Substitutions in a Minibinder Directed at a Halobaculum Protein

The target was a halobacterial output domain-containing protein from Halobaculum, or possibly one domain of it.

Target sequence: MSKQETRRRAAAERRPSELVVEHVAAAEGVSPAALEDRLHDAVDPEALDGVVRSGSPDVEVTVRFGGYLVTVVGGRTPEVTVRPVD

Starting binder sequence: PPPPIALRSVEREGDEYAIRLRIPERLLERFVRELHRRLRGLGRLRIELFPFNGGPEPEVLMVIRVRSRAARDAALRFIREFERREARRARR

Predicted structure:
Amino acid sequence: MSKQETRRRAAAERRPSELVVEHVAAAEGVSPAALEDRLHDAVDPEALDGVVRSGSPDVEVTVRFGGYLVTVVGGRTPEVTVRPVD
Amino acid sequence: PPPPIALRSVEREGDEYAIRLRIPERLLERFVRELHRRLRGLGRLRIELFPFNGGPEPEVLMVIRVRSRAARDAALRFIREFERREARRARR
């Protein structure tokens, strides 16, 4: 199995909730393990994953996590953006 | 017992109509999937989720944002239908 195929398969298997945590950790300049806030306190991660994976790119979901508003565009390859809460 | 879904408000906010409701986390995936299907062709569906812990199970406050009166009305009809269906299931 090629490195490219392995990376593509891994990306497709990433949970939207994991991507959210990673993007917020990156915005904080820390690793995901160092993040003080827990996504579960904002929303059940499994519920978020289900909503995002079952939607299309016409569906956009926003959660507040830590000091950020995190928007996830639906579909099989979710896109995540992070903005600071004003 | 409180209803599984509780509509809280319907407001015009700038260019959008904002519908606020309380819903259990366990119903989120099915609710959004069916709502999206009902609103197909009526523009982007924007959803905001906030924690809400006032009931017997984990819940969220959901804000549904749509840009047309048609999408607003379709979403409201869907919410009433979904609530009736879930209330029937809860009585069994």

All structures and outcomes described here were computed predictions, not laboratory measurements.

1. The first trial changed the binder from R to L at position 33, L to M at 45, I to R at 47 and E to L at 48. In its third strand, L45 and I47 had formed backbone hydrogen bonds with target D58, E60 and T62, while E48 and the helical R33 only grazed the target. The set was predicted to impair binding severely, and no reliable complex emerged. Placing charged arginine near the target's valines may have contributed, although no substitution was isolated.

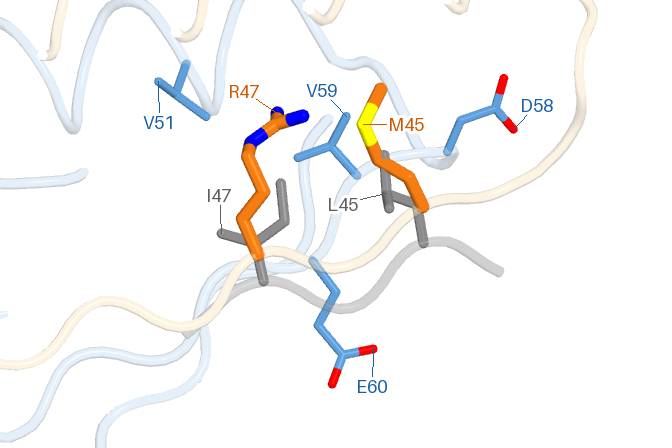
I to R at position 47 and L to M at 45, with old side chains in gray, new ones in orange and target V51, D58, V59 and E60 in blue. Each close-up shows one of several predicted models, with close polar atoms joined by dashes; the text follows the consensus of the predictions, so the two can differ.

2. The starting design, still the parent, next received L to A at position 28, E to D at 29, I to F at 47 and E to D at 48. Binder L28 and E29 had rested against A47 and G50 of a target helix, while I47 paired with the target strand. Computed binding fell sharply, and the binder could not be placed with confidence. Shortening two helix contacts while enlarging a strand residue plausibly spoiled the fit.

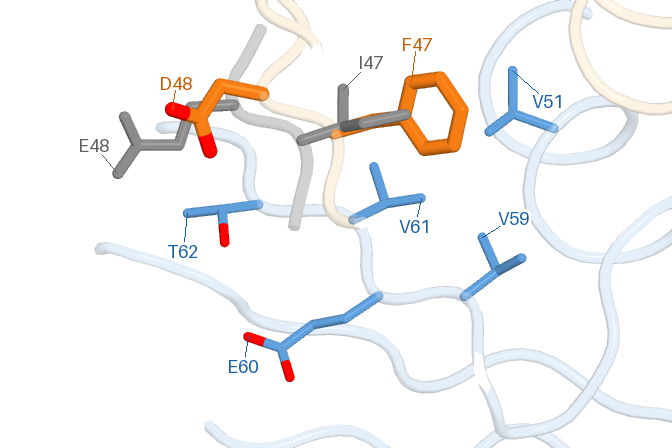
I to F at position 47 and E to D at 48, beside target V51 and V59 to T62.

3. This trial combined E to R at position 25, V to R at 32, H to Y at 36 and L to F at 45. The first three, all helical, had contacted target D44, V51 and the S56/V59 pair, respectively, and L45 had joined the strand pairing. The calculation strongly disfavored the variant and gave no dependable binding arrangement. Arginine facing the nonpolar target V51 was one possible cause.

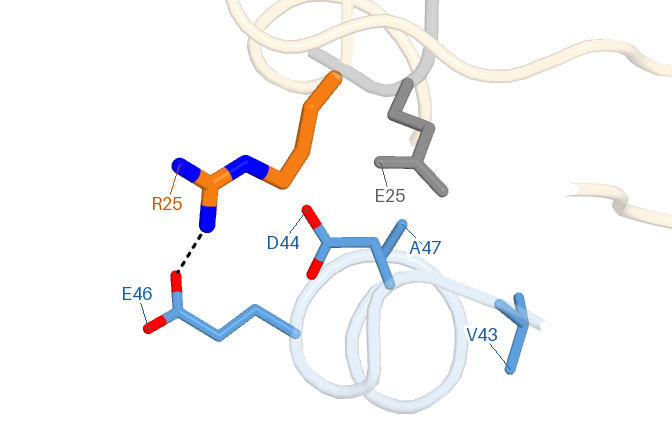
E to R at position 25, near target V43, D44, E46 and A47.

4. The substitutions were P to F at position 24, R to V at 33, R to K at 44 and I to V at 47. Binder P24 had made no steady contact, R33 had brushed target S54, the loop residue R44 had hydrogen-bonded to the backbone of target P57, and I47 had paired with target E60 and T62. The design ranked higher and became the parent. K44 formed a salt bridge with target E60, V47 kept the pairing, F24 made no steady contact and V33 remained peripheral. Binder E29 also gained packing against target A47 and V51, and H36 against target G55. The new charge pair and closer helix fit may both have helped, but credit could not be assigned singly.

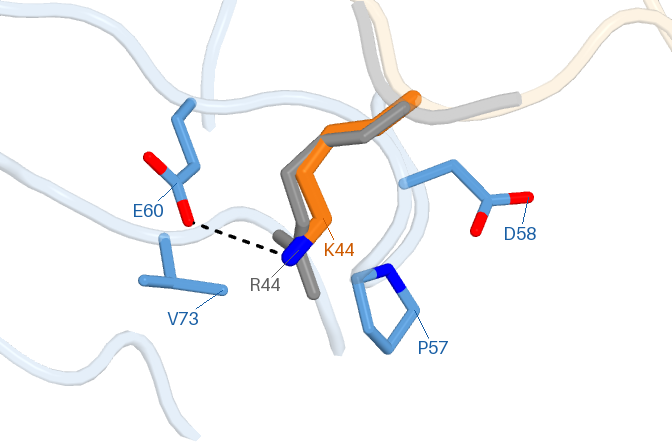
R to K at position 44, with target P57, D58, E60 and V73.

5. A single substitution, V to L at position 60, altered a residue of the binder's fourth strand that had no persistent target contact. It was predicted to improve binding and was carried forward. L60 just reached target A42, and binder E25 gained contact with target V43, while K44 lost its packing against target E60 but kept the salt bridge. With so little direct contact, the longer side chain may have acted by adjusting how the binder sat.

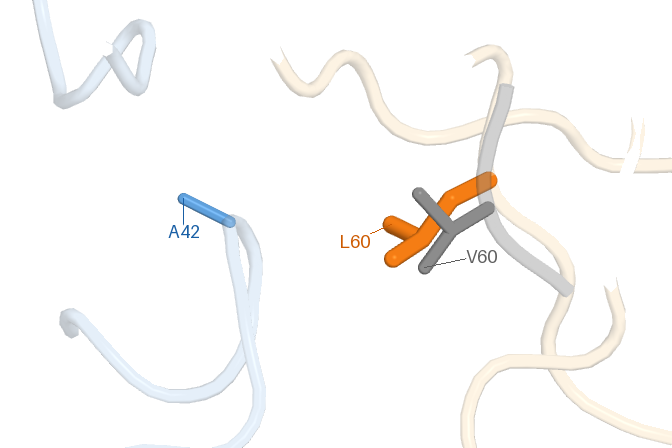
V to L at position 60, beside target A42.

6. The new parent received L to W at position 28, V to I at 47, L to A at 49 and F to L at 50. L28 had touched target A47, V47 and L49 had paired with the target strand, L49 had also covered target V61 and V63, and F50 had grazed target R64. Computed binding went down. W28 reached target V43, A47, L48, V51 and V61, and binder I47 and L50 added packing, but A49 retained only its backbone bond. The added contacts perhaps failed to offset the missing leucine side chain.

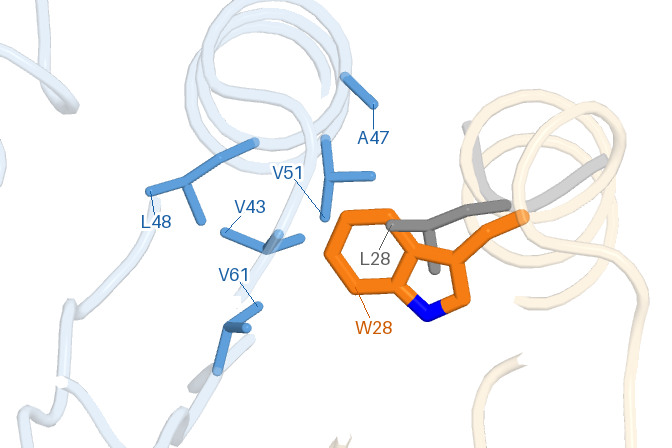
L to W at position 28, among target V43, A47, L48, V51 and V61.

7. Next came E to H at position 29, H to L at 36, V to H at 47 and P to Y at 51. E29 had lain against target A47, G50 and V51, H36 against target G55, S56 and V59, and P51 against target A42, with V47 in the strand pairing. The variant ranked far lower, with no trustworthy model of the complex. Three new aromatic rings may have crowded closely fitted surfaces.

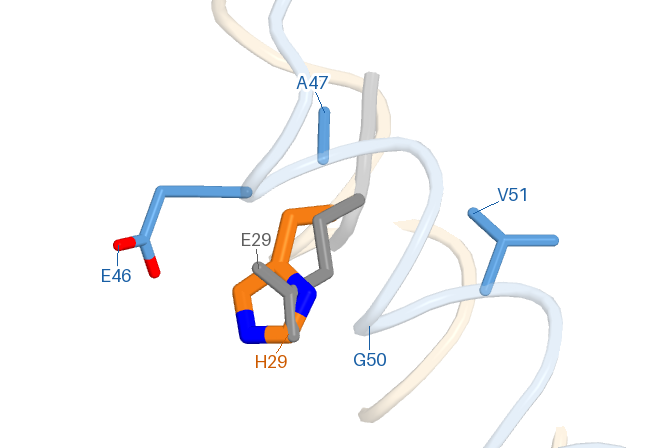
E to H at position 29, near target E46, A47, G50 and V51.

8. The substitution L to N at position 61 made a fourth-strand residue polar where the binder had no steady target contact. Computed binding was essentially unchanged, and the parent was retained. Asparagine likewise made no lasting contact, which probably explained the indifference.

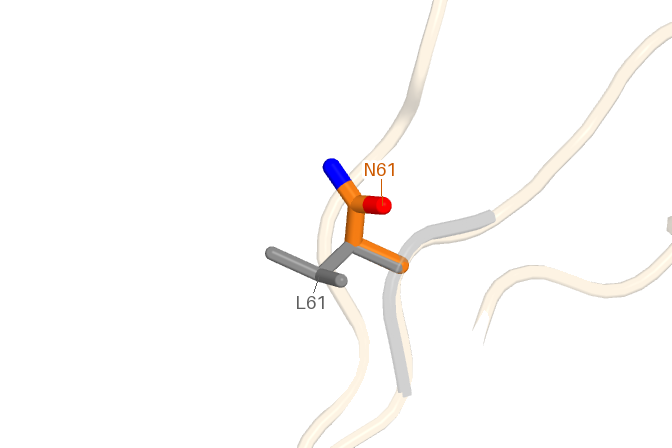
L to N at position 61, with no target residue near enough to draw.

9. This trial introduced L to F at position 28, L to K at 45, E to A at 48 and L to F at 49. In that order, the old residues had contacted target A47, the D58/E60 backbone, T62 and the V61/V63 pair. A large loss of binding was predicted. Both phenylalanines reached target V43 and strand pairing persisted, but A48 scarcely touched target T62, and binder E25 lost its packing against target V43 and D44. The rings may have displaced E25, or lysine may have been poorly suited to position 45.

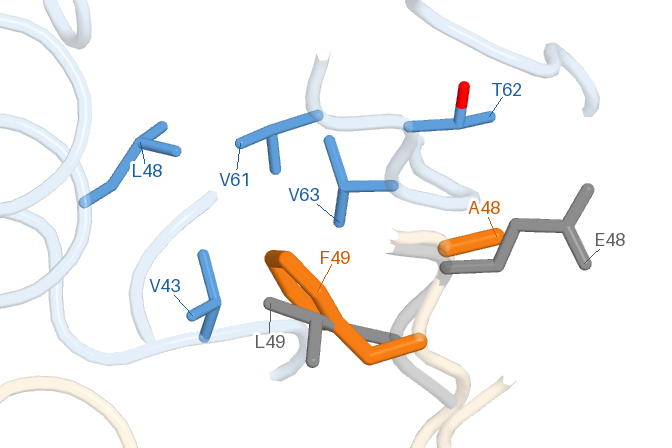
L to F at position 49 and E to A at 48, with target V43, L48 and V61 to V63.

10. The binder was changed from E to D at position 25, K to E at 44, F to M at 50 and P to A at 51. E25 had contacted target V43 and D44, K44 had bridged to target E60, F50 had brushed target R64, and P51 had met target A42. The calculation disfavored the result. E44 lost the salt bridge, and D25 kept its hydrogen bond to the backbone of target D44 but lay near that residue's negative charge. M50 packed against target R64, A51 still met target A42, and new hydrogen bonds appeared elsewhere. Poorer charge matching on this acidic surface probably outweighed the gains.

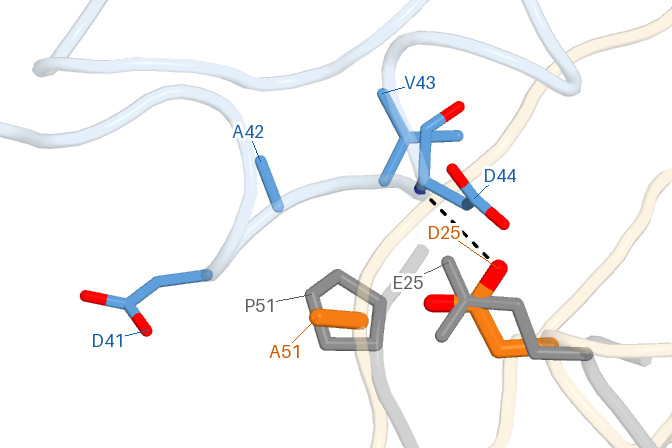
E to D at position 25 and P to A at 51, beside target D41 to D44.

11. The substitution I to V at position 64 shortened another fourth-strand residue lacking steady target contact. The design ranked about level with the parent and was not adopted. Binder V64 also stayed out of the interface, so the lost carbon presumably mattered little.

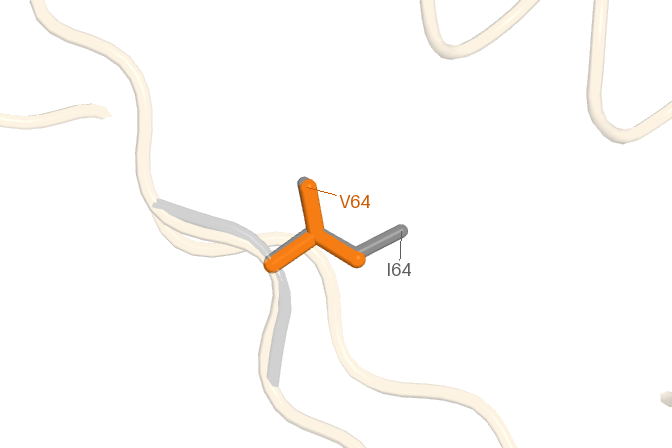
I to V at position 64, with no target residue within drawing range.

12. Here E to D at positions 25 and 29 accompanied V to R at 33 and L to Y at 45. The two glutamates had contacted the target between V43 and V51, V33 had skimmed target G50, V51 and S54, and L45 had paired with target D58 and E60. Computed binding dropped steeply, leaving the binder's placement uncertain. The shorter reach of aspartate and the bulk of tyrosine were both possible causes.

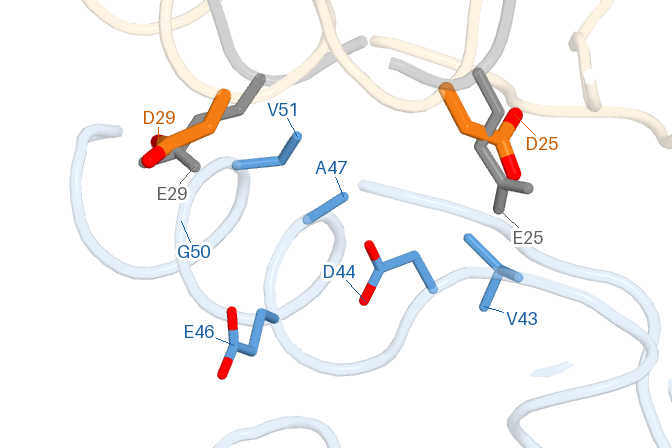
E to D at positions 29 and 25, with target V43, D44, A47, G50 and V51.

13. The substitutions were E to V at position 25, L to I at 28, K to R at 44 and E to H at 48. E25 had hydrogen-bonded to the backbone of target D44, and the others had engaged target A47, E60 and T62, respectively. This combination was heavily disfavored by the calculation. V25 lost the hydrogen bond, and R44 bonded to the backbone of target P57 in place of the salt bridge, while I28 and H48 kept their partners. Binder E29 traded packing on target A47 and V51 for a salt bridge with target R53. The helix may have loosened, since β-branched valine and isoleucine suit helices poorly.

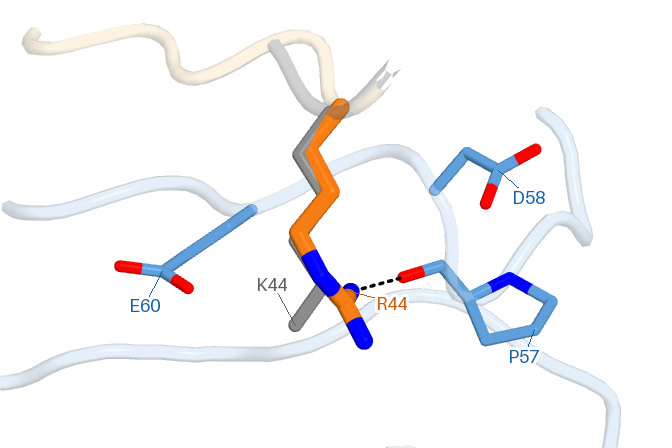
K to R at position 44, near target P57, D58 and E60.

14. The parent next received E to P at position 25, L to H at 49, F to Y at 50 and P to E at 51. These residues had touched target V43/D44, V61/V63, R64 (lightly) and A42, respectively. The set was predicted to impair binding greatly, and no credible complex was obtained. Proline could not supply glutamate's side-chain hydrogen bond, and polar residues at 49 and 51 probably matched their nonpolar partners poorly.

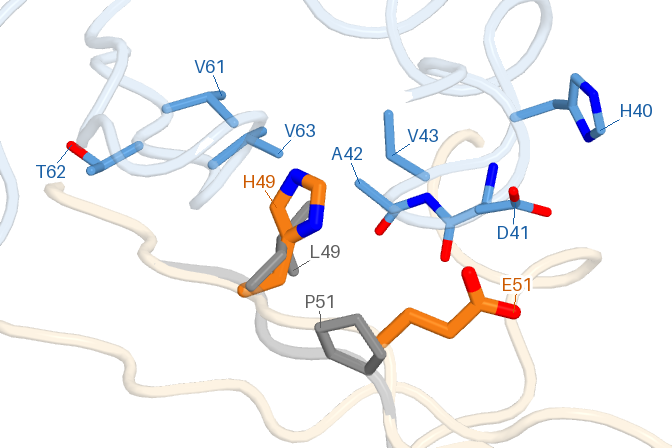
L to H at position 49 and P to E at 51, with target H40 to V43 and V61 to V63.

15. This trial joined E to D at positions 25 and 29 with R to E at 46 and V to A at 47. The glutamates had lain along the target from V43 to V51, R46 had formed a salt bridge with target E60, and V47 had paired with the target strand. The variant ranked far below the parent. Binder E46 now faced the like charge of target E60, and D29 lost target V51, although position 25 kept its contacts and position 47 its backbone bonds. Exchanging attraction for repulsion was a likely contributor.

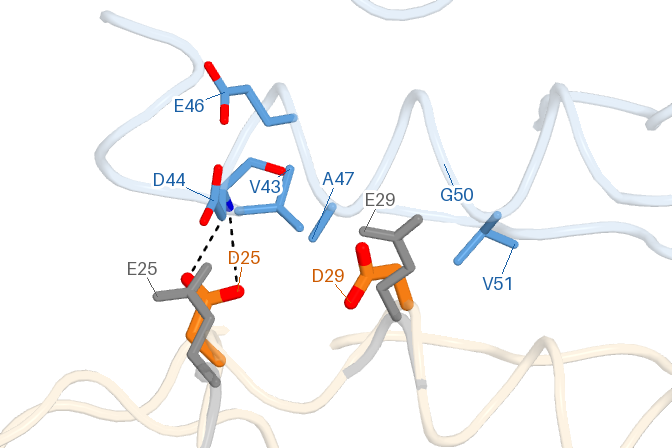
E to D at positions 29 and 25, alongside target V43, D44, E46, A47, G50 and V51.

16. The lone substitution V to W at position 32 enlarged a helix residue that had rested on target V51. Computed binding went down markedly. W32 packed against target V51 and V59 and hydrogen-bonded to target S54 and the V51 backbone, while binder E29 lost its contact with V51. The contacts alone did not explain so large a decline, though the indole may have been too bulky for the helices to sit closely.

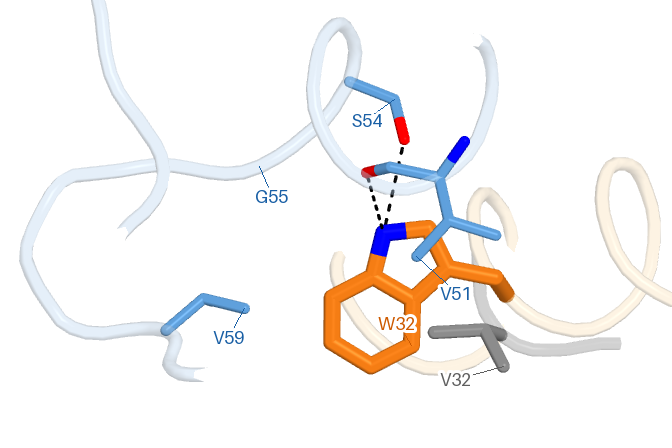
V to W at position 32, with target V51, S54, G55 and V59.

17. The substitutions were V to N at position 33, K to Y at 44, L to Y at 45 and L to I at 60. V33 and L60 had made only glancing contacts, K44 had bridged to target E60, and L45 had paired with target D58 and E60. The calculation strongly disfavored this design. N33 and Y44 hydrogen-bonded to target S54 and E60, respectively, but the salt bridge from position 44 disappeared, and Y45 lay on target V59 without its backbone bonds. Binder E29 and H36 also lost packing. Fraying at this end of the paired strands may have outweighed the new bonds.

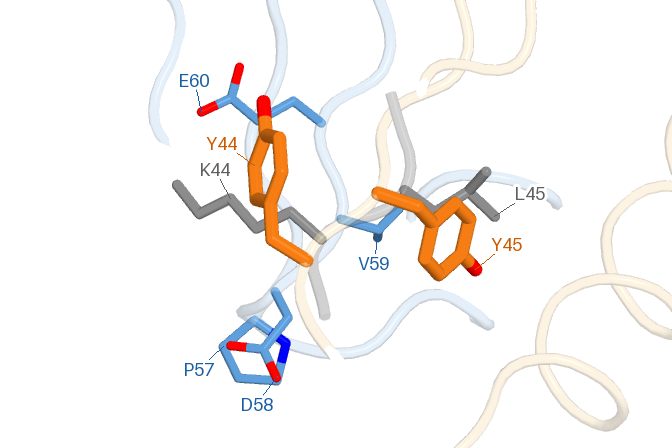
L to Y at position 45 and K to Y at 44, beside target P57 to E60.

The best design overall came from trial 5. It carried P to F at position 24, R to V at 33, R to K at 44, I to V at 47 and V to L at 60, ranked higher than the start, and had a confidently predicted interface.

Final binder sequence: PPPPIALRSVEREGDEYAIRLRIFERLLERFVVELHRRLRGLGKLRVELFPFNGGPEPELLMVIRVRSRAARDAALRFIREFERREARRARR

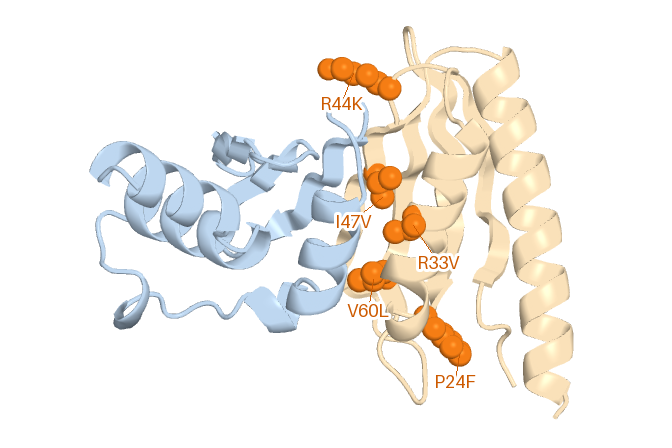
The whole final complex, with the target in pale blue, the binder in pale orange and side chains that differ from the start as orange spheres.

The predictions favored a binder that paired one strand with the target's strand and laid a helix against the adjacent target helix. Binder L45, V47 and L49 supplied the backbone bonds to target D58, E60 and T62. Medium-sized aliphatic side chains suited these positions, with L49 covering target V61 and V63. Positive charges at K44 and R46 complemented target E60, and at position 44 only lysine, of the residues tried, made that salt bridge. Binder E48 and P51 rested on target T62 and A42, and leucine at position 60 was the only substitution favored in isolation.

On the binder helix, the preferred arrangement had glutamates at 25 and 29, reaching the target D44 backbone and the target A47/G50/V51 surface. It also had modest nonpolar residues at 28 and 32, and histidine at 36 against target G55, S56 and V59.

The calculations argued most directly against tryptophan at binder position 32. With less certainty, because the substitutions came in groups, they also disfavored acidic residues at 44 or 46, shortened glutamates at 25 and 29, aromatic rings at 28, and charged or aromatic residues at 45, 47 and 49. Larger side chains often added contacts in designs whose predicted binding nonetheless fell.